The target is a blue (type 1) copper domain-containing protein from Xanthomonadales.

Target sequence: MRFAPLLILLACALPYAAQAAEHEVIVGADGQNAYSPNLLKISAGDTVTFRQVGGFHNVSSSPGAVTTFRCGPGGCDGVGAGNGDPGGGTWQQSVMFPDAGTANYLCDVHGQSMSGTIIVNPVPVTLQSFDID

Starting nanobody, numbered sequentially along the chain: DVQLVESGGGLVQPGGSLRLSCAASGDTTNIRGHGWYRQAPGKQRELVATIDFLGGIDYADSVKGRFTISRDNAKNTVYLQMNSLRPEDTAVYYCNAIKRISPRRYTEYWGQGTLVTVSS

Co-folded model of the target and the binder:
């Protein structure tokens, strides 16, 4: 897996692993070709879970995204035997965002009419003071 | 390309049933899924049901337990069995097919729609 959150490295037994937050983006809510929210602000080290509730979709990072991902019902590209092709049904996949920057993404079926943005902010100064080697 | 033709719509009493068909023709290779959608007058088109090529199925909450999507691969046809119909199910019903045209590029094909009217 390219993103082993685990690793958090475990690092893990440390008293304050910067507590990585978890966020959710709903895929296909209300039968619409949309992500909810379609703009999400997170901190470096956080995880976003994409959860499809309807339609035929995936999440596919656009060129230049700070974290590369492509995820669907069969998993994520580059993660084990995962395949990020779009599909139907309900599914969820999680992506960790280790680096600050912007990740635009879209559905491979619906293109730019179904797109989202994740803005990854640097870890706040206080948390940086507790960073683990 | 792919052409889709819906059929089976009509006028039915509340509590009745209809079966819609969506026949696909043309180059049906690499179809990865189908959906049924509906659009009532003055409303946005809404998803009703999906079926993917691996058999994954999903339904809108408003139709769960009443509608069933299925596929006959030999006939290149997708069905929507609609039972216990209600006046709020009145709409033009559309099917689509999702075709993979390259590893990261997909396209949708749509039928022209079939009208379902549920009225006493």
């Amino acid at each position: 897996m390219r993103f082993a959150p685990l690793l958090i490295l475990l690092a893990c037994a440390l008293p304050y692993a910067a507590q990585a937050a978890e966020h959710e983006v709903i895929v296909g809510a209300d039968g619409q070709n949309a992500y909810s929210p379609n703009l999400l602000k997170i901190s470096a080290g956080d995880t976003v879970t994409f959860r499809q509730v309807g339609g035929f979709h995936n999440v596919s990072s656009s060129p230049g995204a700070v974290t590369t991902f492509r995820c669907g019902p069969g998993g994520c590209d580059g993660v084990g035997a995962g395949n990020g092709d779009p599909g139907g049904g309900t599914w969820q996949q999680s992506v960790m965002f280790p680096d600050a920057g912007t990740a635009n993404y879209l559905c491979d079926v619906h293109g730019q009419s179904m797109s989202g943005t994740i803005i990854v902010n640097p870890v706040p100064v206080t948390l940086q003071s507790f960073d683990i080697d | 390309d792919v052409q889709l033709v819906e059929s089976g719509g009509g006028l039915v009493q509340p509590g009745g049933s209809l079966r819609l068909s969506c026949a696909a023709s043309g180059d049906t290779t690499n179809i990865r899924g189908h959906g049924w959608y509906r659009q009532a007058p003055g409303k946005q088109r809404e998803l009703v049901a999906t079926i993917d090529f691996l058999g994954g199925i999903d339904y809108a909450d408003s139709v769960k337990g009443r509608f069933t999507i299925s596929r006959d691969n030999a006939k290149n046809t997708v069905y929507l069995q609609m039972n216990s119909l209600r006046p709020e199910d009145t709409a033009v019903y559309y099917c689509n097919a999702i075709k993979r045209i390259s590893p990261r590029r997909y396209t949708e094909y749509w039928g022209q729609g079939t009208l379902v009217t549920v009225s006493s």

All structures and binding effects described here are predictions, not measurements.

## Mutant 1

D52->R/I57->L/Y106->V seems, in the prediction, to diminish affinity sharply. In the starting binder, D52 lies against target F56 and hydrogen-bonds to the G88 backbone, I57 grazes target G89, and Y106 in CDR3 covers target P86, D108 and V109. The mutant cannot be placed reliably, so we can only infer that disturbing both patches is too much.

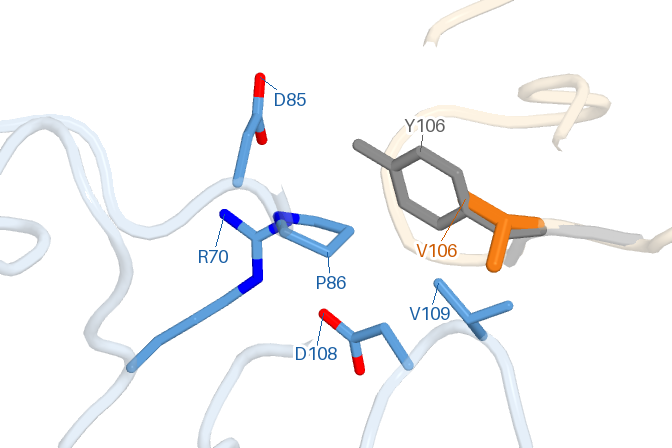
Y106->V overlaid on the earlier pose near target P86, D108 and V109, with the old side chain gray, the new one orange and target residues blue. The close-ups each come from a single predicted structure, whose polar contacts are dashed; a bond that most other predictions lack is treated as absent in the text.

## Mutant 2

Under D58->M/I98->G/Y106->E, predicted affinity falls steeply. Binder D58 originally rests on target G89, while I98 bridges target F56 and V109. No dependable pose emerges, but glycine would remove that hydrophobic bridge, and glutamate would bring a negative charge beside target D108.

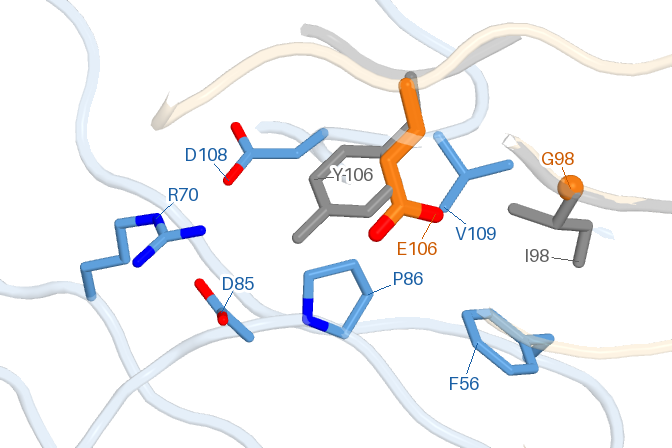
Y106->E and I98->G overlaid on the earlier pose, near target F56, P86, D108 and V109.

## Mutant 3

The computed effect of R104->E/Y106->K on binding is strongly detrimental. R104 in CDR3 normally leans on target R70 and hydrogen-bonds to S60 and the S61 backbone. The mutant's placement is uncertain, though losing both this arginine and the tyrosine ring plausibly leaves the loop with little grip.

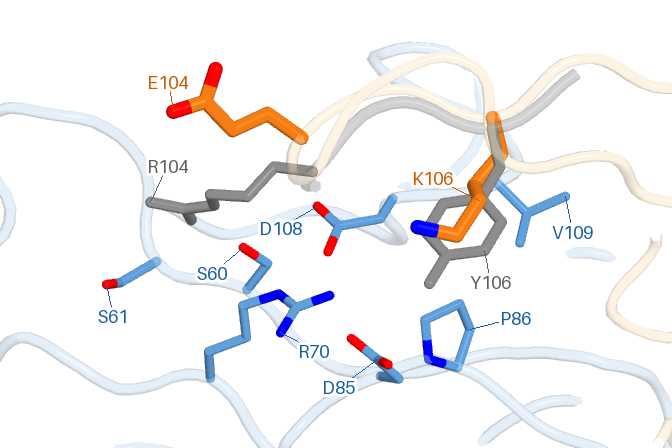
Y106->K and R104->E superposed on the earlier pose, with target S60, S61, R70, P86 and D108.

## Mutant 4

For R100->N/R104->S, predicted binding is lower. Binder N100 gives up a faint contact with target D85. S104 loses the hydrogen bonds to target S60 and S61 and only brushes R70 and D108, and the backbone of binder P103 lets go of target R70. The shorter side chains probably lack the necessary reach.

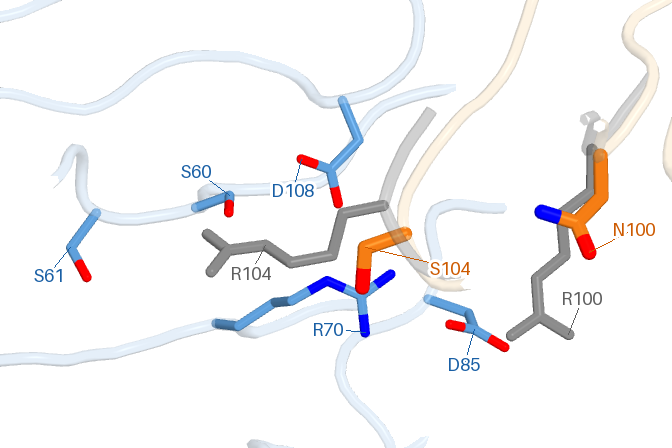
R104->S and R100->N beside target S60, S61, R70, D85 and D108.

## Mutant 5

Computed against the starting design, G56->N/R100->K is positive for binding. Binder K100 forms a salt bridge with target D85, which the arginine hardly touches. In CDR2, N56 comes lightly against target G88 and G89, where glycine has no lasting contact. The charge pair is the more obvious explanation, but either replacement could contribute. Both are carried forward.

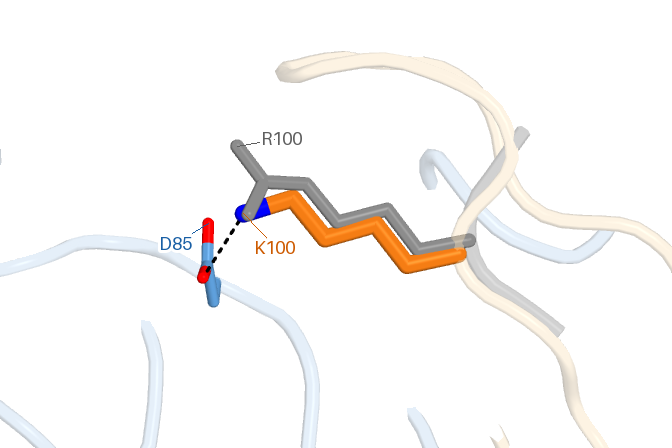
R100->K beside target D85.

## Mutant 6

According to the prediction, R32->K/T107->E binds about as well as the best design so far. In CDR1, R32 rests on target F56, whereas lysine only skims it. Binder position 107 makes no consistent contact with either side chain. The lighter touch on the ring appears tolerable, but neither replacement is kept.

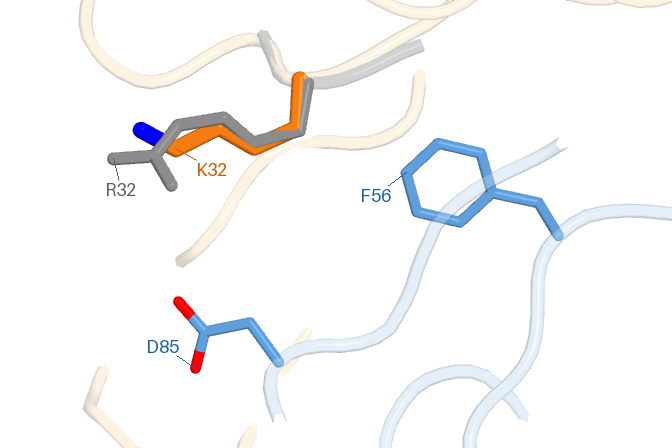
R32->K with target F56 and D85.

## Mutant 7

R105->L/Y106->H seems to diminish modelled affinity. Binder position 105 grazes target D108 either way. Like the tyrosine, H106 sits on target P86 and V109 and shares a backbone-to-backbone hydrogen bond with D108, but it no longer packs against that aspartate. Binder K100 gains packing with target D85. The smaller ring may be only a partial substitute, although removing a positive charge near target D108 could also matter.

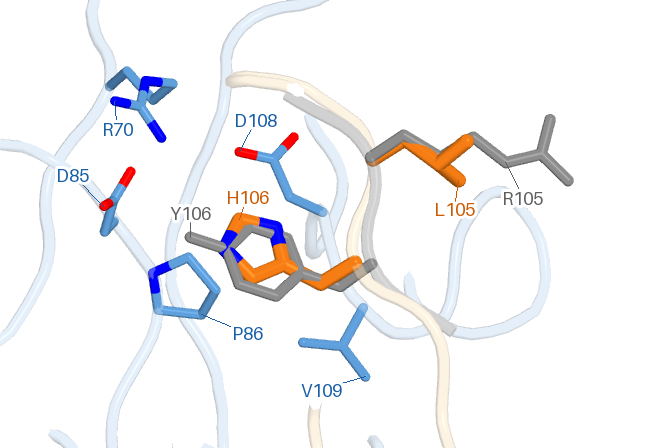
Y106->H and R105->L near target D85, P86, D108 and V109.

## Mutant 8

Under G33->D/G55->D/D58->S, predicted affinity moves upward. Binder D33 settles against target F56, which glycine scarcely reaches. In CDR2, S58 trades glancing contacts with target V53, G54, G89 and T90 for a hydrogen bond to the backbone of target G55. The binder's own position 55 remains unengaged.

The framework also joins in: the R45 backbone hydrogen-bonds to target Q32, and the L47 backbone to that of target G31, although binder E108 loses its packing on target V109. This suggests a closer fit against the glycine-rich loops. All three replacements are carried forward.

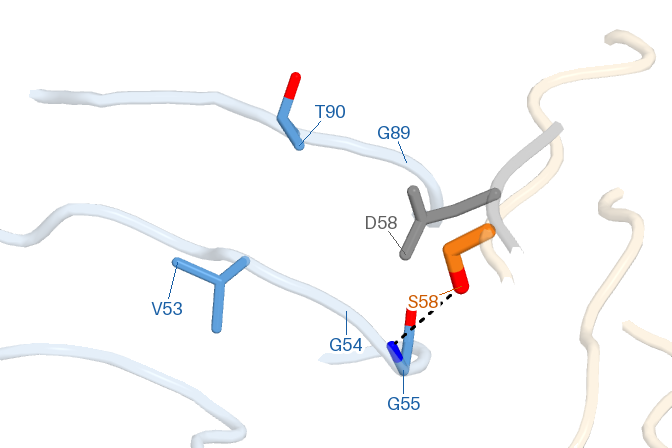
D58->S among target V53, G54, G55, G89 and T90.

## Mutant 9

The predicted effect of I98->M/P103->F/Y106->V on binding is severely detrimental. Binder P103 has only a marginal contact with target R70 and D85, but I98 and Y106 both press on target V109. Without a trustworthy pose the cause is unclear, though a short, branched valine is unlikely to cover the surface that tyrosine does.

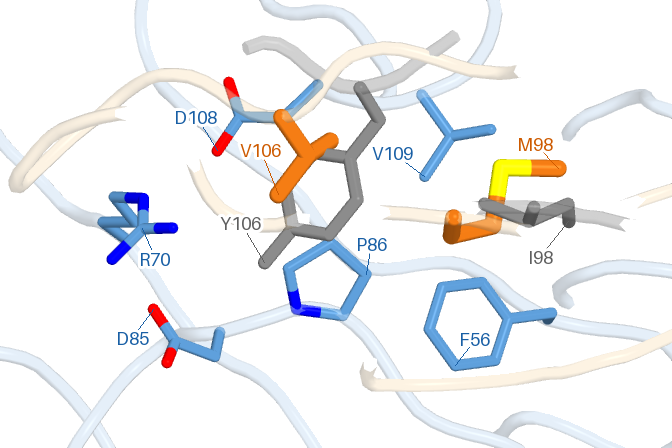
Y106->V and I98->M overlaid on the earlier pose, around target F56, P86, D108 and V109.

## Mutant 10

For R104->K/E108->K, computed binding is lower. Binder K104 still lies against the positively charged target R70 but lacks arginine's hydrogen bond to target S60. Binder K108 exchanges glutamate's hydrogen bond to target H110 for packing on V109, and the bond from framework R45 to target Q32 disappears. The added packing apparently cannot repay these polar losses.

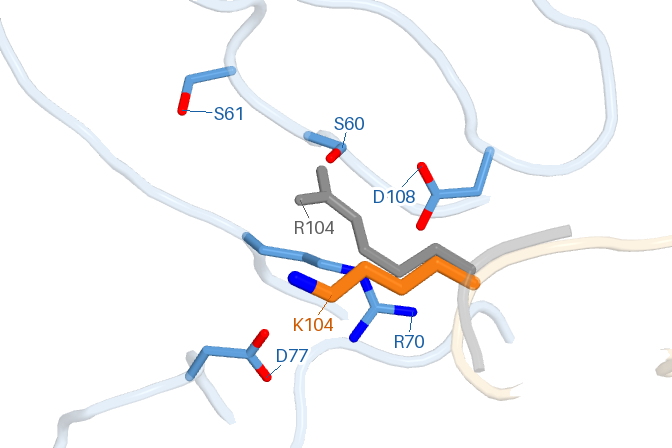
R104->K near target S60, S61, R70 and D77.

## Mutant 11

Computed against the best design so far, D33->W/D52->T/N56->E is strongly negative for binding. Binder W33 spreads over target G55, F56 and G88, but CDR2 loosens. T52 loses its packing on target F56 and its hydrogen bond to G88, and E56 gives up asparagine's contact with that glycine. The hydrogen bonds from binder L47 to target G31 and from binder S58 to target G55 also go. The bulky indole may prop the surfaces apart, or the CDR2 replacements may do the damage themselves.

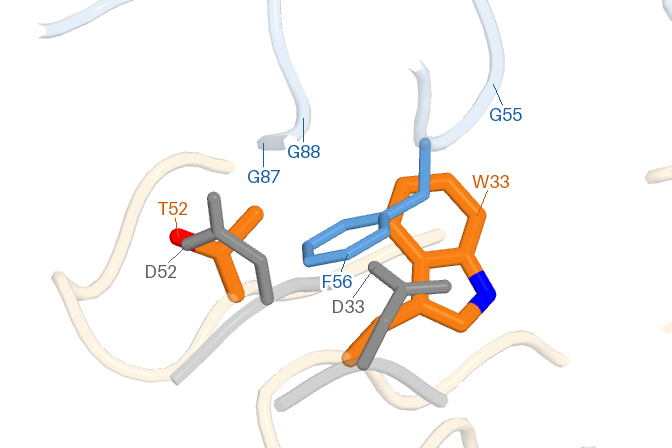
D33->W and D52->T beside target G55, F56, G87 and G88.

## Mutant 12

According to the prediction, R32->Y/I98->T/R104->G binds far worse than the best design so far. Binder Y32 still meets target F56, and T98 still spans target F56 and V109. G104, however, loses the hydrogen bond to target S60 and most of the contact with R70. Binder R45 releases target Q32, while binder E108 regains packing on target V109. The missing arginine at 104 is a likely cost, and a polar threonine may suit the hydrophobic patch poorly.

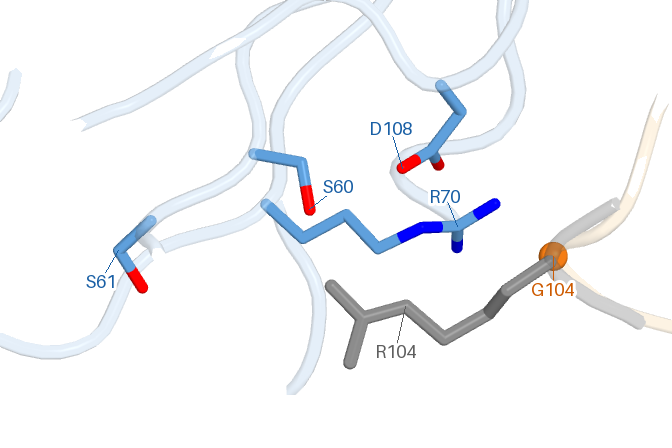
R104->G with target S60, S61, R70 and D108.

## Mutant 13

N56->A/R104->Q/Y106->R seems to diminish predicted affinity greatly. It replaces the side chains that rest on target G88, on R70, and on the P86 and V109 patch. The mutant has no reliable pose, so we cannot tell which of these contacts fails.

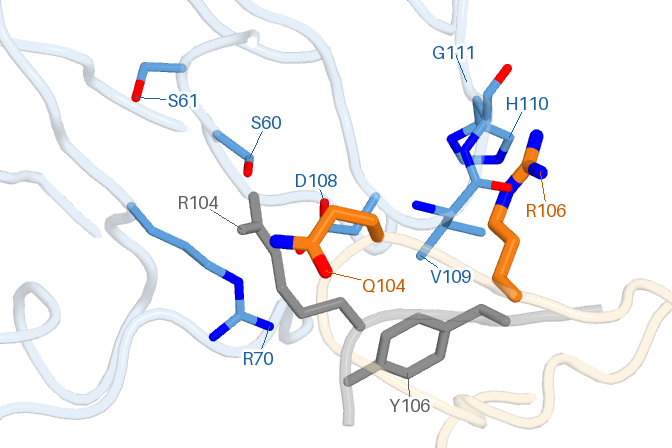
Y106->R and R104->Q superposed on the earlier pose, near target S60, R70, D108 and V109.

## Mutant 14

Under R32->E/H34->E, modelled affinity rises. Binder position 32 lies against target F56 both before and after, and position 34 has no persistent target contact in either form, so the contacts do not explain the gain. CDR1 becomes more negative, which might alter its conformation or longer-range electrostatics. Both replacements are carried forward.

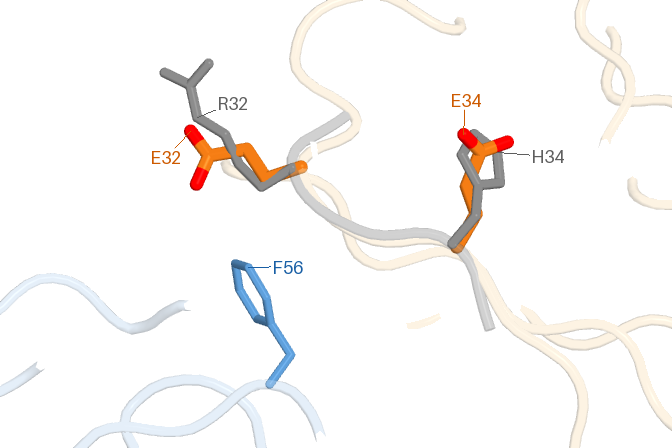
R32->E and H34->E with target F56.

## Mutant 15

The computed effect of D52->S/I98->R/Y106->R on binding is highly unfavorable. The binder loses the aspartate that hydrogen-bonds to target G88, and arginines replace the side chains covering target F56, P86 and V109. No convincing pose is found, but charged groups would presumably sit badly on that nonpolar surface.

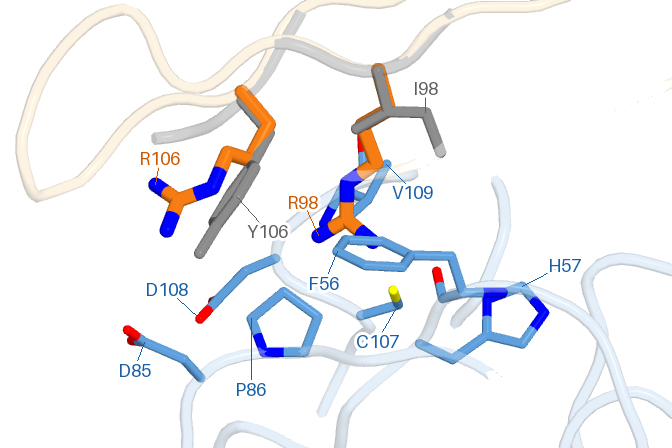
Y106->R and I98->R overlaid on the earlier pose, with target F56, P86, D108 and V109.

## Mutant 16

For D33->M/Y106->L, predicted binding is much lower. Beforehand, binder D33 sits against target F56, and binder Y106 against target P86, D108 and V109. The mutant cannot be positioned with confidence. This suggests that hydrophobicity alone is insufficient at 106, though the methionine may share the blame.

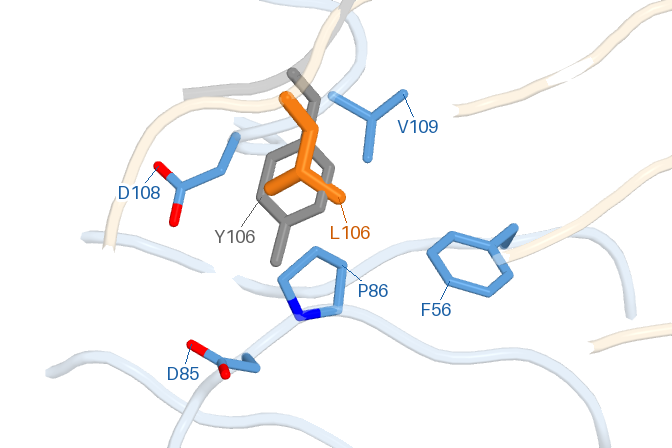
Y106->L superposed on the earlier pose, near target F56, P86, D108 and V109.

## What the predictions favor

The best design overall is mutant 14, which carries R32->E/G33->D/H34->E/G55->D/G56->N/D58->S/R100->K. It is predicted to bind far better than the starting nanobody, with a confidently modelled interface.

Final sequence: DVQLVESGGGLVQPGGSLRLSCAASGDTTNIEDEGWYRQAPGKQRELVATIDFLDNISYADSVKGRFTISRDNAKNTVYLQMNSLRPEDTAVYYCNAIKKISPRRYTEYWGQGTLVTVSS

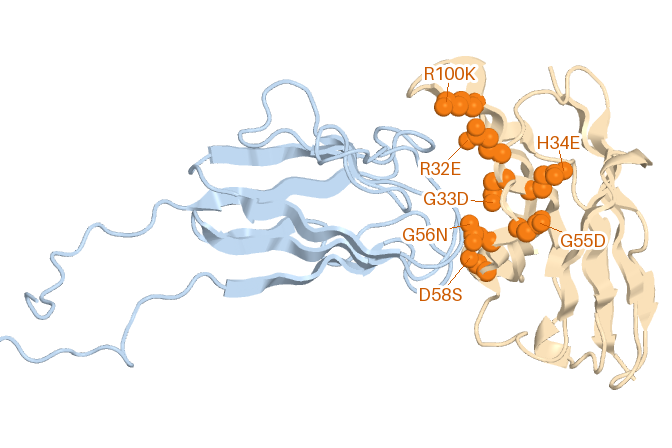
The final complex, with the target pale blue, the binder pale orange and side chains that differ from the start as orange spheres.

The predictions favor a binder that covers target F56, P86 and V109 with isoleucine at 98 and tyrosine at 106. Every mutant that replaces Y106 fares worse, and only the one with histidine keeps a reliable pose, pointing to a need for a flat ring. Around this core, the favored CDR3 has K100 paired with target D85, E108 hydrogen-bonded to target H110, and arginine at 104, which lies along target R70 and, in the final model, forms a salt bridge with target D77.

Against target F56 and the glycine-rich loops, the models prefer compact polar side chains, namely binder D33, D52, N56 and S58, supported by backbone hydrogen bonds from framework R45 and L47. Glutamates at binder 32 and 34 are favored together, for reasons that remain unclear.

Because every mutant combines replacements, these individual preferences are inferences. Taken together, the predictions argue against bulk at binder position 33, against giving up D52 or R104, and above all against small or charged side chains at 98 and 106.